Swaps in a nanobody designed against an Acinetobacter DUF1871 protein

The target was a DUF1871 domain-containing protein from Acinetobacter, possibly a single domain of it: MNTEDKSDFFIHQLHEILLKDWDPKNIQKKPEFEDEYDSYIEDLLDIFAEENASQTQIVELLLYIEDTLSLKPNEKRAVSVADKIWQAFEEFIS

The starting nanobody, numbered sequentially like the target, was: QVQLVESGGGLVQAEGSLRLSCLVSGDGSGIFMMGWYRQAPGKQREFVARILGGSRTKYADSVRGRFTISKDNSKKTLYLQMGSLQPEDTAVYYCRLSDLGTYWGQGTQVTVSS

Modelled complex:
Amino acid sequence: MNTEDKSDFFIHQLHEILLKDWDPKNIQKKPEFEDEYDSYIEDLLDIFAEENASQTQIVELLLYIEDTLSLKPNEKRAVSVADKIWQAFEEFIS
Amino acid sequence: QVQLVESGGGLVQAEGSLRLSCLVSGDGSGIFMMGWYRQAPGKQREFVARILGGSRTKYADSVRGRFTISKDNSKKTLYLQMGSLQPEDTAVYYCRLSDLGTYWGQGTQVTVSS
Repeated sequence: MNTEDKSDFFIHQLHEILLKDWDPKNIQKKPEFEDEYDSYIEDLLDIFAEENASQTQIVELLLYIEDTLSLKPNEKRAVSVADKIWQAFEEFIS
Repeated sequence: QVQLVESGGGLVQAEGSLRLSCLVSGDGSGIFMMGWYRQAPGKQREFVARILGGSRTKYADSVRGRFTISKDNSKKTLYLQMGSLQPEDTAVYYCRLSDLGTYWGQGTQVTVSS
């Protein structure tokens, strides 16, 4: 698989995790809203661009977004989702 | 490191069409997000379109319906198909790539005559 195809697959994984496993707005069954979380993928890419990227930064981002959306932050979900995101990143760089 | 080379700009009549290309060369960590920005004389650089991964697109309101972004991974090339061009689209168009860093091309001039 070339680098471009690996990158596209990684972005697909992030999209699926945010929509299927995180989904704080409960929109996964509404296909007209499937792009709702796309801007947060851009935020995740900013984290991964840092030399000292960490799984904790992903947890903090998810909780921050939940707060700005006026949702009750769900730390247990954020930790679980961040772990999946980090595993996808580790697969990408392997 | 990565280099971006734009091509396809030029002079075109209003209501005309152009296709811009951006060739990605070099060794990068991936192509997560690619996009087009433009800068008209005396104005700030503004967002035109981006593609996230292979298929997730977003467009500025001023170009929605007229421009189409796409990429071809086998050719490592990003495209911007511009239709129904107007004088207000006159600008230098820049290719942008985000992998684990951010890269910009040199720009290609698009001039739309009235």

All structures and binding effects here are computed estimates that only experiments could confirm.

With L52Q/G53L/R56W/L100F, the binder was predicted to bind the target far less avidly than the starting design. Originally, L52 in the binder's CDR2 packed against target I11 and I41, G53 grazed target D8 and I11, and R56 reached target H15, E34, D35 and D38. In CDR3, L100 rested on target F48. The candidate had no reliable modelled pose, so its new contacts were unknown. Removing a positive charge beside acidic residues was one plausible cost, but no single swap could be blamed.

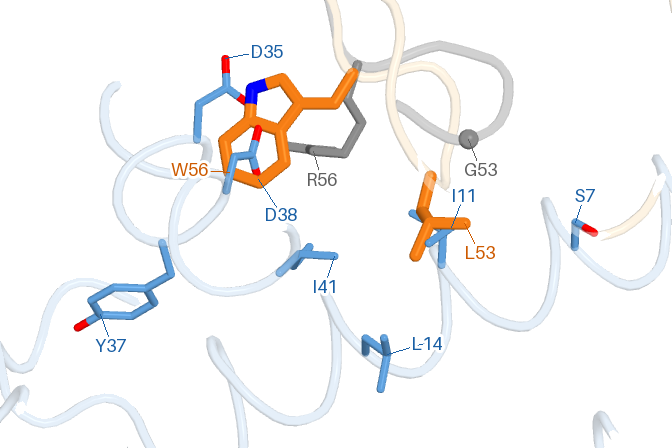
R56W and G53L are overlaid on the earlier pose near target I11, D35, D38 and I41, with old side chains gray, new ones orange and target residues blue. Only one of the repeated predictions is pictured each time, with dashes for its possible hydrogen bonds; the discussion ignores those that don't recur across predictions.

Following G30S, predicted binding was greatly reduced. G30, in CDR1, had lightly touched target T3, S7 and F92, and the serine version could not be placed with confidence. A hydroxyl may have been unwelcome beside the aromatic F92, although such faint contacts did not explain so large a change.

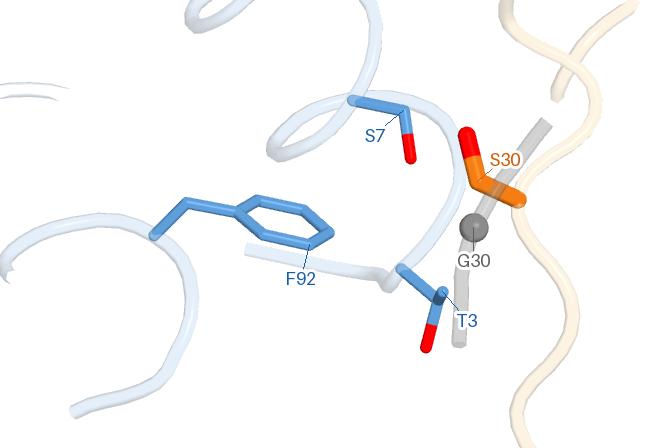
G30S is overlaid on the earlier pose beside target T3, S7 and F92.

There was reason to expect that R56N made binding much weaker. The arginine had packed along target H15, D35 and D38, hydrogen-bonded to H15 and the backbone of E34, and formed a salt bridge with D38. No dependable pose emerged with asparagine. Being short and neutral, it probably could neither span this acidic patch nor complement its charge.

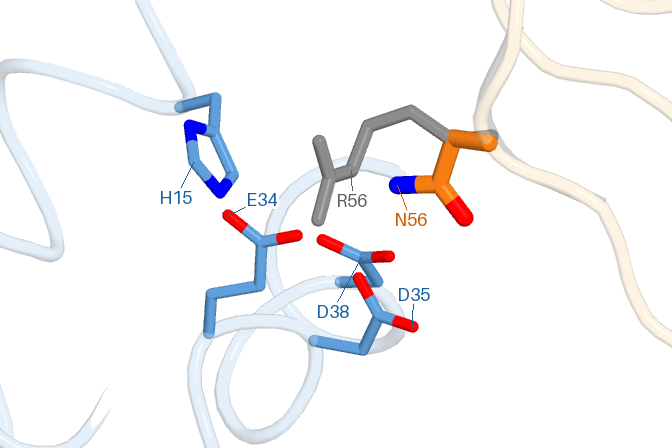
R56N is overlaid on the earlier pose among target H15, E34, D35 and D38.

With F32L, the binder was predicted to bind more avidly. F32 in CDR1 had lain against target S7, F10, I11, L45 and F92, a largely hydrophobic surface. Leucine kept all of these contacts except F10. Binder L100 also gained packing on target F92, while framework K76 stopped packing on target E4. The smaller, still nonpolar side chain perhaps let both loops settle around F92. This candidate became the best design so far.

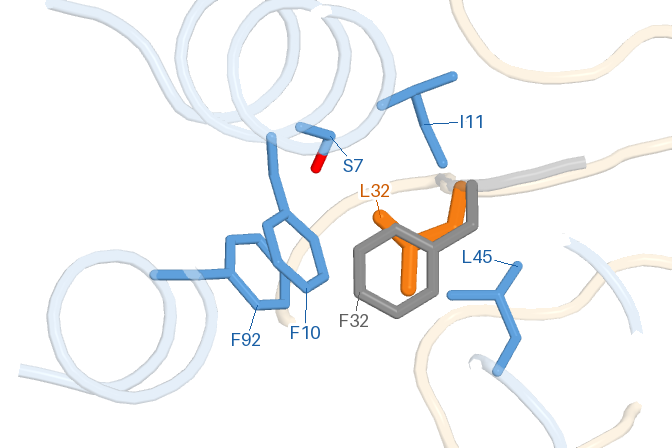
F32L is shown against target S7, F10, I11, L45 and F92.

Following L32V/R56N/K58D/L100A, computed binding was sharply reduced. L32 and L100 had supplied hydrophobic packing, R56 had formed salt bridges with target D35 and D38, and K58 in CDR2 had brushed target S39 and E42. The candidate lacked a trustworthy pose. R56N had already been costly alone and might have sufficed here, though shorter nonpolar side chains and a new negative charge near target E42 could have added to the loss.

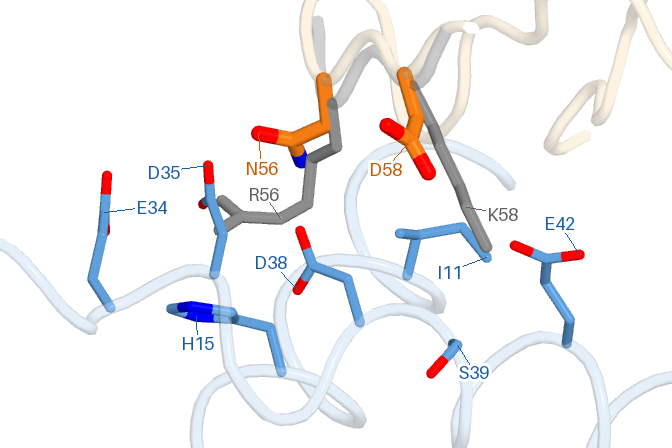
R56N and K58D are overlaid on the earlier pose near target H15, D35, D38, S39 and E42.

There was reason to expect that K58R made binding neither stronger nor weaker. Where lysine had only skimmed target S39 and E42, arginine made a salt bridge with E42. An ion pair must repay the cost of stripping water from both charges, which may be why this one brought no clear benefit. The lysine stayed.

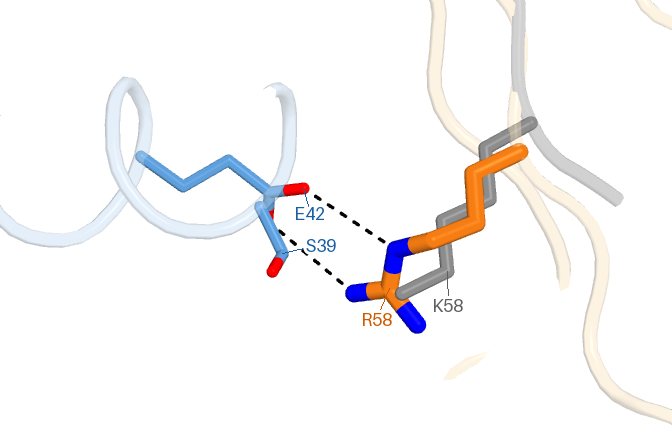
K58R is shown beside target S39 and E42.

With G28S, the binder was expected to hold the target more tightly. Glycine and serine alike barely reached target T3 from this CDR1 position, but hydrogen bonds appeared elsewhere, from binder K58 to target S39 and from framework N73 to target E4. Serine allows fewer backbone conformations than glycine, so the effect may have come indirectly through the loop's shape. G28S joined F32L in the best design so far.

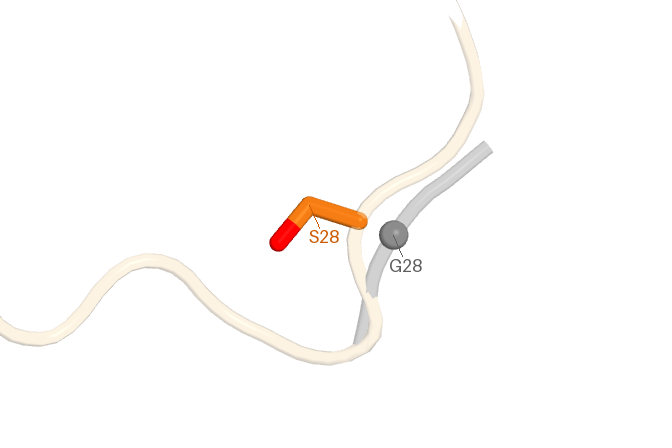
G28S is shown with no target residue close enough to be drawn.

Following K58R on this new background, predicted binding was essentially unaltered. This time lysine's hydrogen bond to target S39 was exchanged for arginine's salt bridge with target E42. One polar contact apparently served about as well as the other, and K58 was again retained.

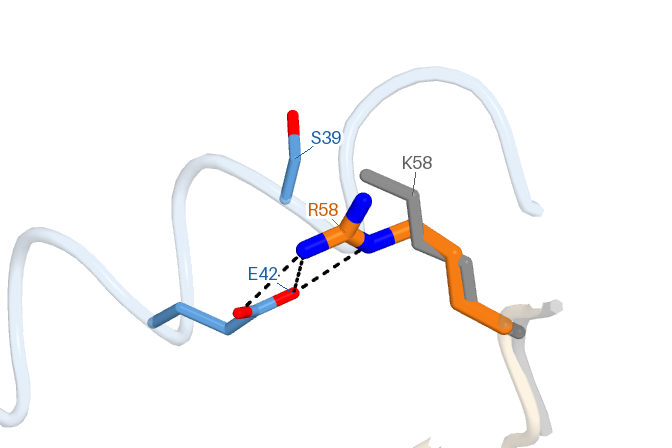
K58R is shown with target S39 and E42.

There was reason to expect that L52I made binding weaker. Leucine had packed on target I41, whereas isoleucine touched I11, I41 and E42, and binder N73 lost its hydrogen bond to target E4. Wider contact did not mean a better fit. Isoleucine branches closer to the backbone, and that shape may have shifted how CDR2 sat. The swap was dropped.

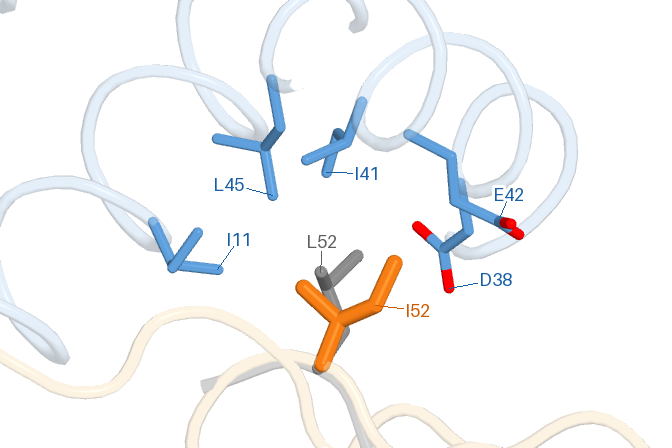
L52I is shown near target I11, I41 and E42.

With I31Y, the binder was predicted to bind much as before. This CDR1 residue kept its backbone hydrogen bond to target S7, which needs no particular side chain, and the tyrosine added packing on target T3 and E4. Framework K71 and N73 gained polar contacts with target D8. However, the binder lost the packing of R50 on target E42 and the hydrogen bonds from K58 to target S39 and from N73 to target E4. Gains and losses seemed to cancel, and I31 remained.

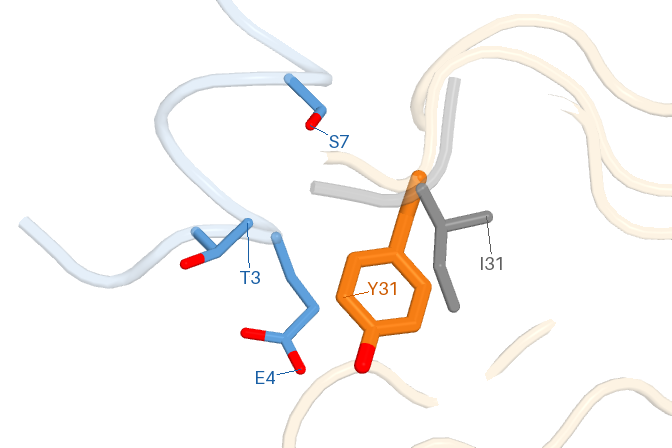
I31Y is shown beside target T3, E4 and S7.

Following M33F, modelled binding was reduced. Both side chains packed on target E42 from CDR1, but with phenylalanine the hydrogen bonds from binder K58 and N73 disappeared. Those bonds had also vanished with I31Y at no net cost, so they were an incomplete explanation. Flexible methionine, which was kept, perhaps fitted beside the glutamate more easily than a rigid ring.

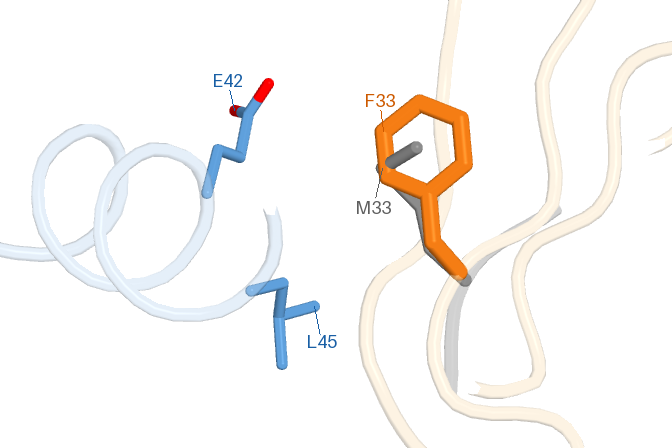
M33F is shown near target E42 and L45.

There was reason to expect that L100A made binding weaker. Leucine had packed against the rings of target F48 and F92, while alanine only grazed target F48 and A49. Binder K58 also lost its hydrogen bond to target S39. A methyl group was probably too short to cover this aromatic patch, and L100 stayed.

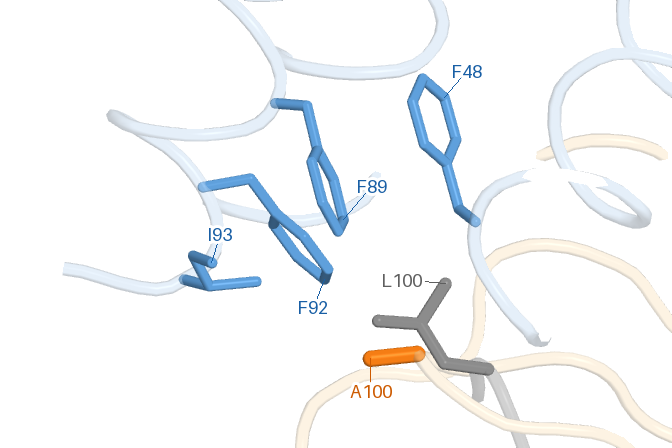
L100A is shown facing target F48, F89, F92 and I93.

With S29L/G30A/G54S/D99A, the binder was expected to bind more avidly. In CDR1, L29 remained marginal, just touching target T3, but A30 packed on target F92, which glycine had only brushed. In CDR2, S54 kept the backbone hydrogen bond to target D8 and added another through its side chain. Neither D99 nor A99 in CDR3 contacted the target steadily, though shedding a negative charge might have suited so acidic a partner. The contributions could not be separated, and all four swaps entered the best design so far.

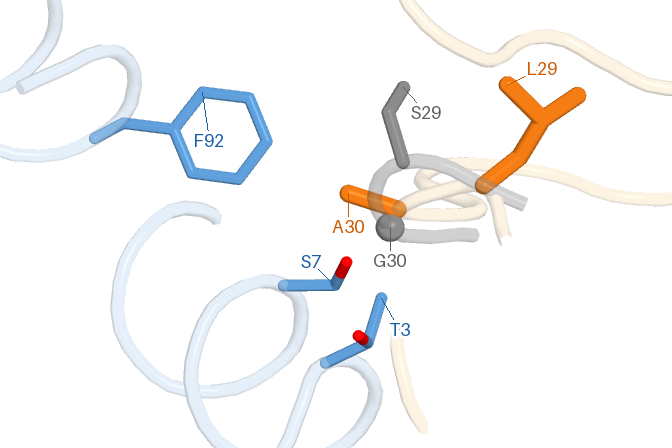
G30A and S29L are shown near target T3, S7 and F92.

Following R50K, predicted binding was greatly reduced. Like arginine, lysine at this CDR2 position packed on target E42 and formed a salt bridge with it. Elsewhere, binder R96 gained a salt bridge to that glutamate, L52 lost its packing on it, and L100 lost target F48 while gaining F89. These shifts did not readily explain the size of the loss. Arginine's broad, flat guanidinium group may have set a geometry that lysine could not reproduce, and R50 was retained.

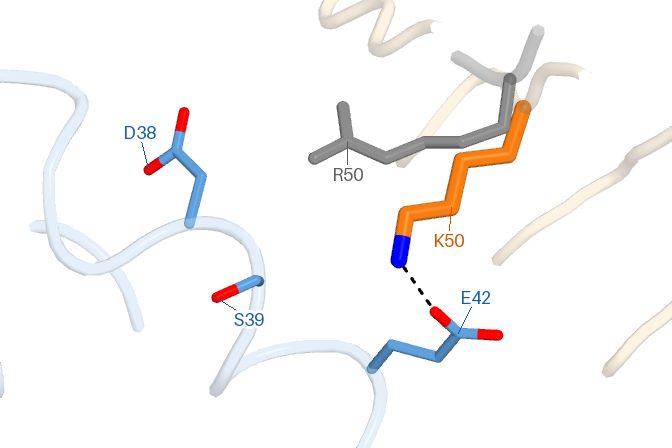
R50K is shown near target D38, S39 and E42.

There was reason to expect that A30L/S98I/G101R/T102S left binding about the same. L30 extended alanine's packing on target F92 to T3 and K6. In CDR3, I98 packed on target L45, which serine had only grazed, while R101 and S102 barely met target A49. Binder L100 lost its packing on target F48, perhaps offsetting the gains. None of these swaps was carried forward. Still, the room found for leucine at position 30 suggested that serine's earlier cost had not been a simple matter of size.

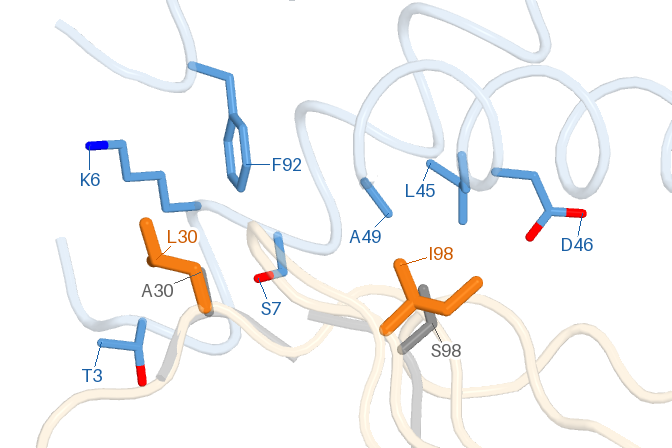
A30L and S98I are shown with target T3, K6, L45 and F92.

With L52F, the binder was predicted to bind less avidly. Leucine had by then been packing on target D38, I41 and E42, and the ring added I11 and L45. Binder Y37 and R96 gained polar contacts with target E42, and S54 replaced N73 in packing on target E4. Meanwhile, binder R56 lost its salt bridge with target E34 and its packing on D38. The bulkier side chain probably disturbed that arginine, and as with isoleucine, extra contact failed to displace leucine.

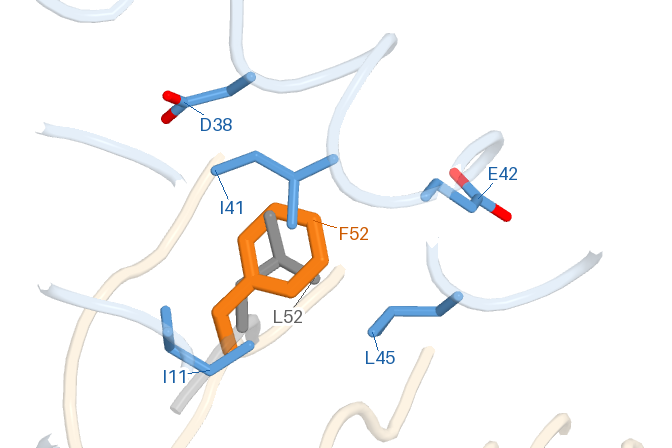
L52F is shown among target I11, D38, I41, E42 and L45.

The best design overall therefore carried G28S/S29L/G30A/F32L/G54S/D99A. It had a confidently modelled interface and was predicted to bind far better than the start.

Its sequence was: QVQLVESGGGLVQAEGSLRLSCLVSGDSLAILMMGWYRQAPGKQREFVARILGSSRTKYADSVRGRFTISKDNSKKTLYLQMGSLQPEDTAVYYCRLSALGTYWGQGTQVTVSS

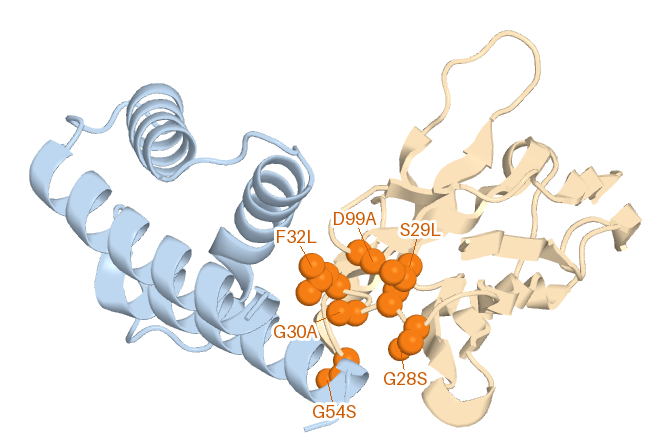
The whole final complex is shown with the target pale blue, the binder pale orange and the side chains that differ from the start as orange spheres.

Against this helical surface, the predictions favored well-fitted nonpolar side chains alongside arginines. The binder's L32 covered target F10, I11, L45 and F92 in the final model, L100 covered F48 and F92, and L52 lay on I41. The acidic side called for binder R50 at target E42, with flexible M33 packing on the same glutamate, and for binder R56 at target H15, E34 and D38. Binder R96 also paired with target D46, though it was never varied. Serine was favored at binder position 28, while nonpolar A30 against target F92 and hydrogen-bonding S54 at target D8 were supported only as part of a group.

Binder positions 31 and 58 tolerated the single swaps tried. The predictions argued against serine at 30, lysine at 50, asparagine at 56, alanine at 100, isoleucine at 52, and phenylalanine at 32, 33 or 52. Throughout, they rewarded the shape and chemistry of a side chain more consistently than the amount of target it touched.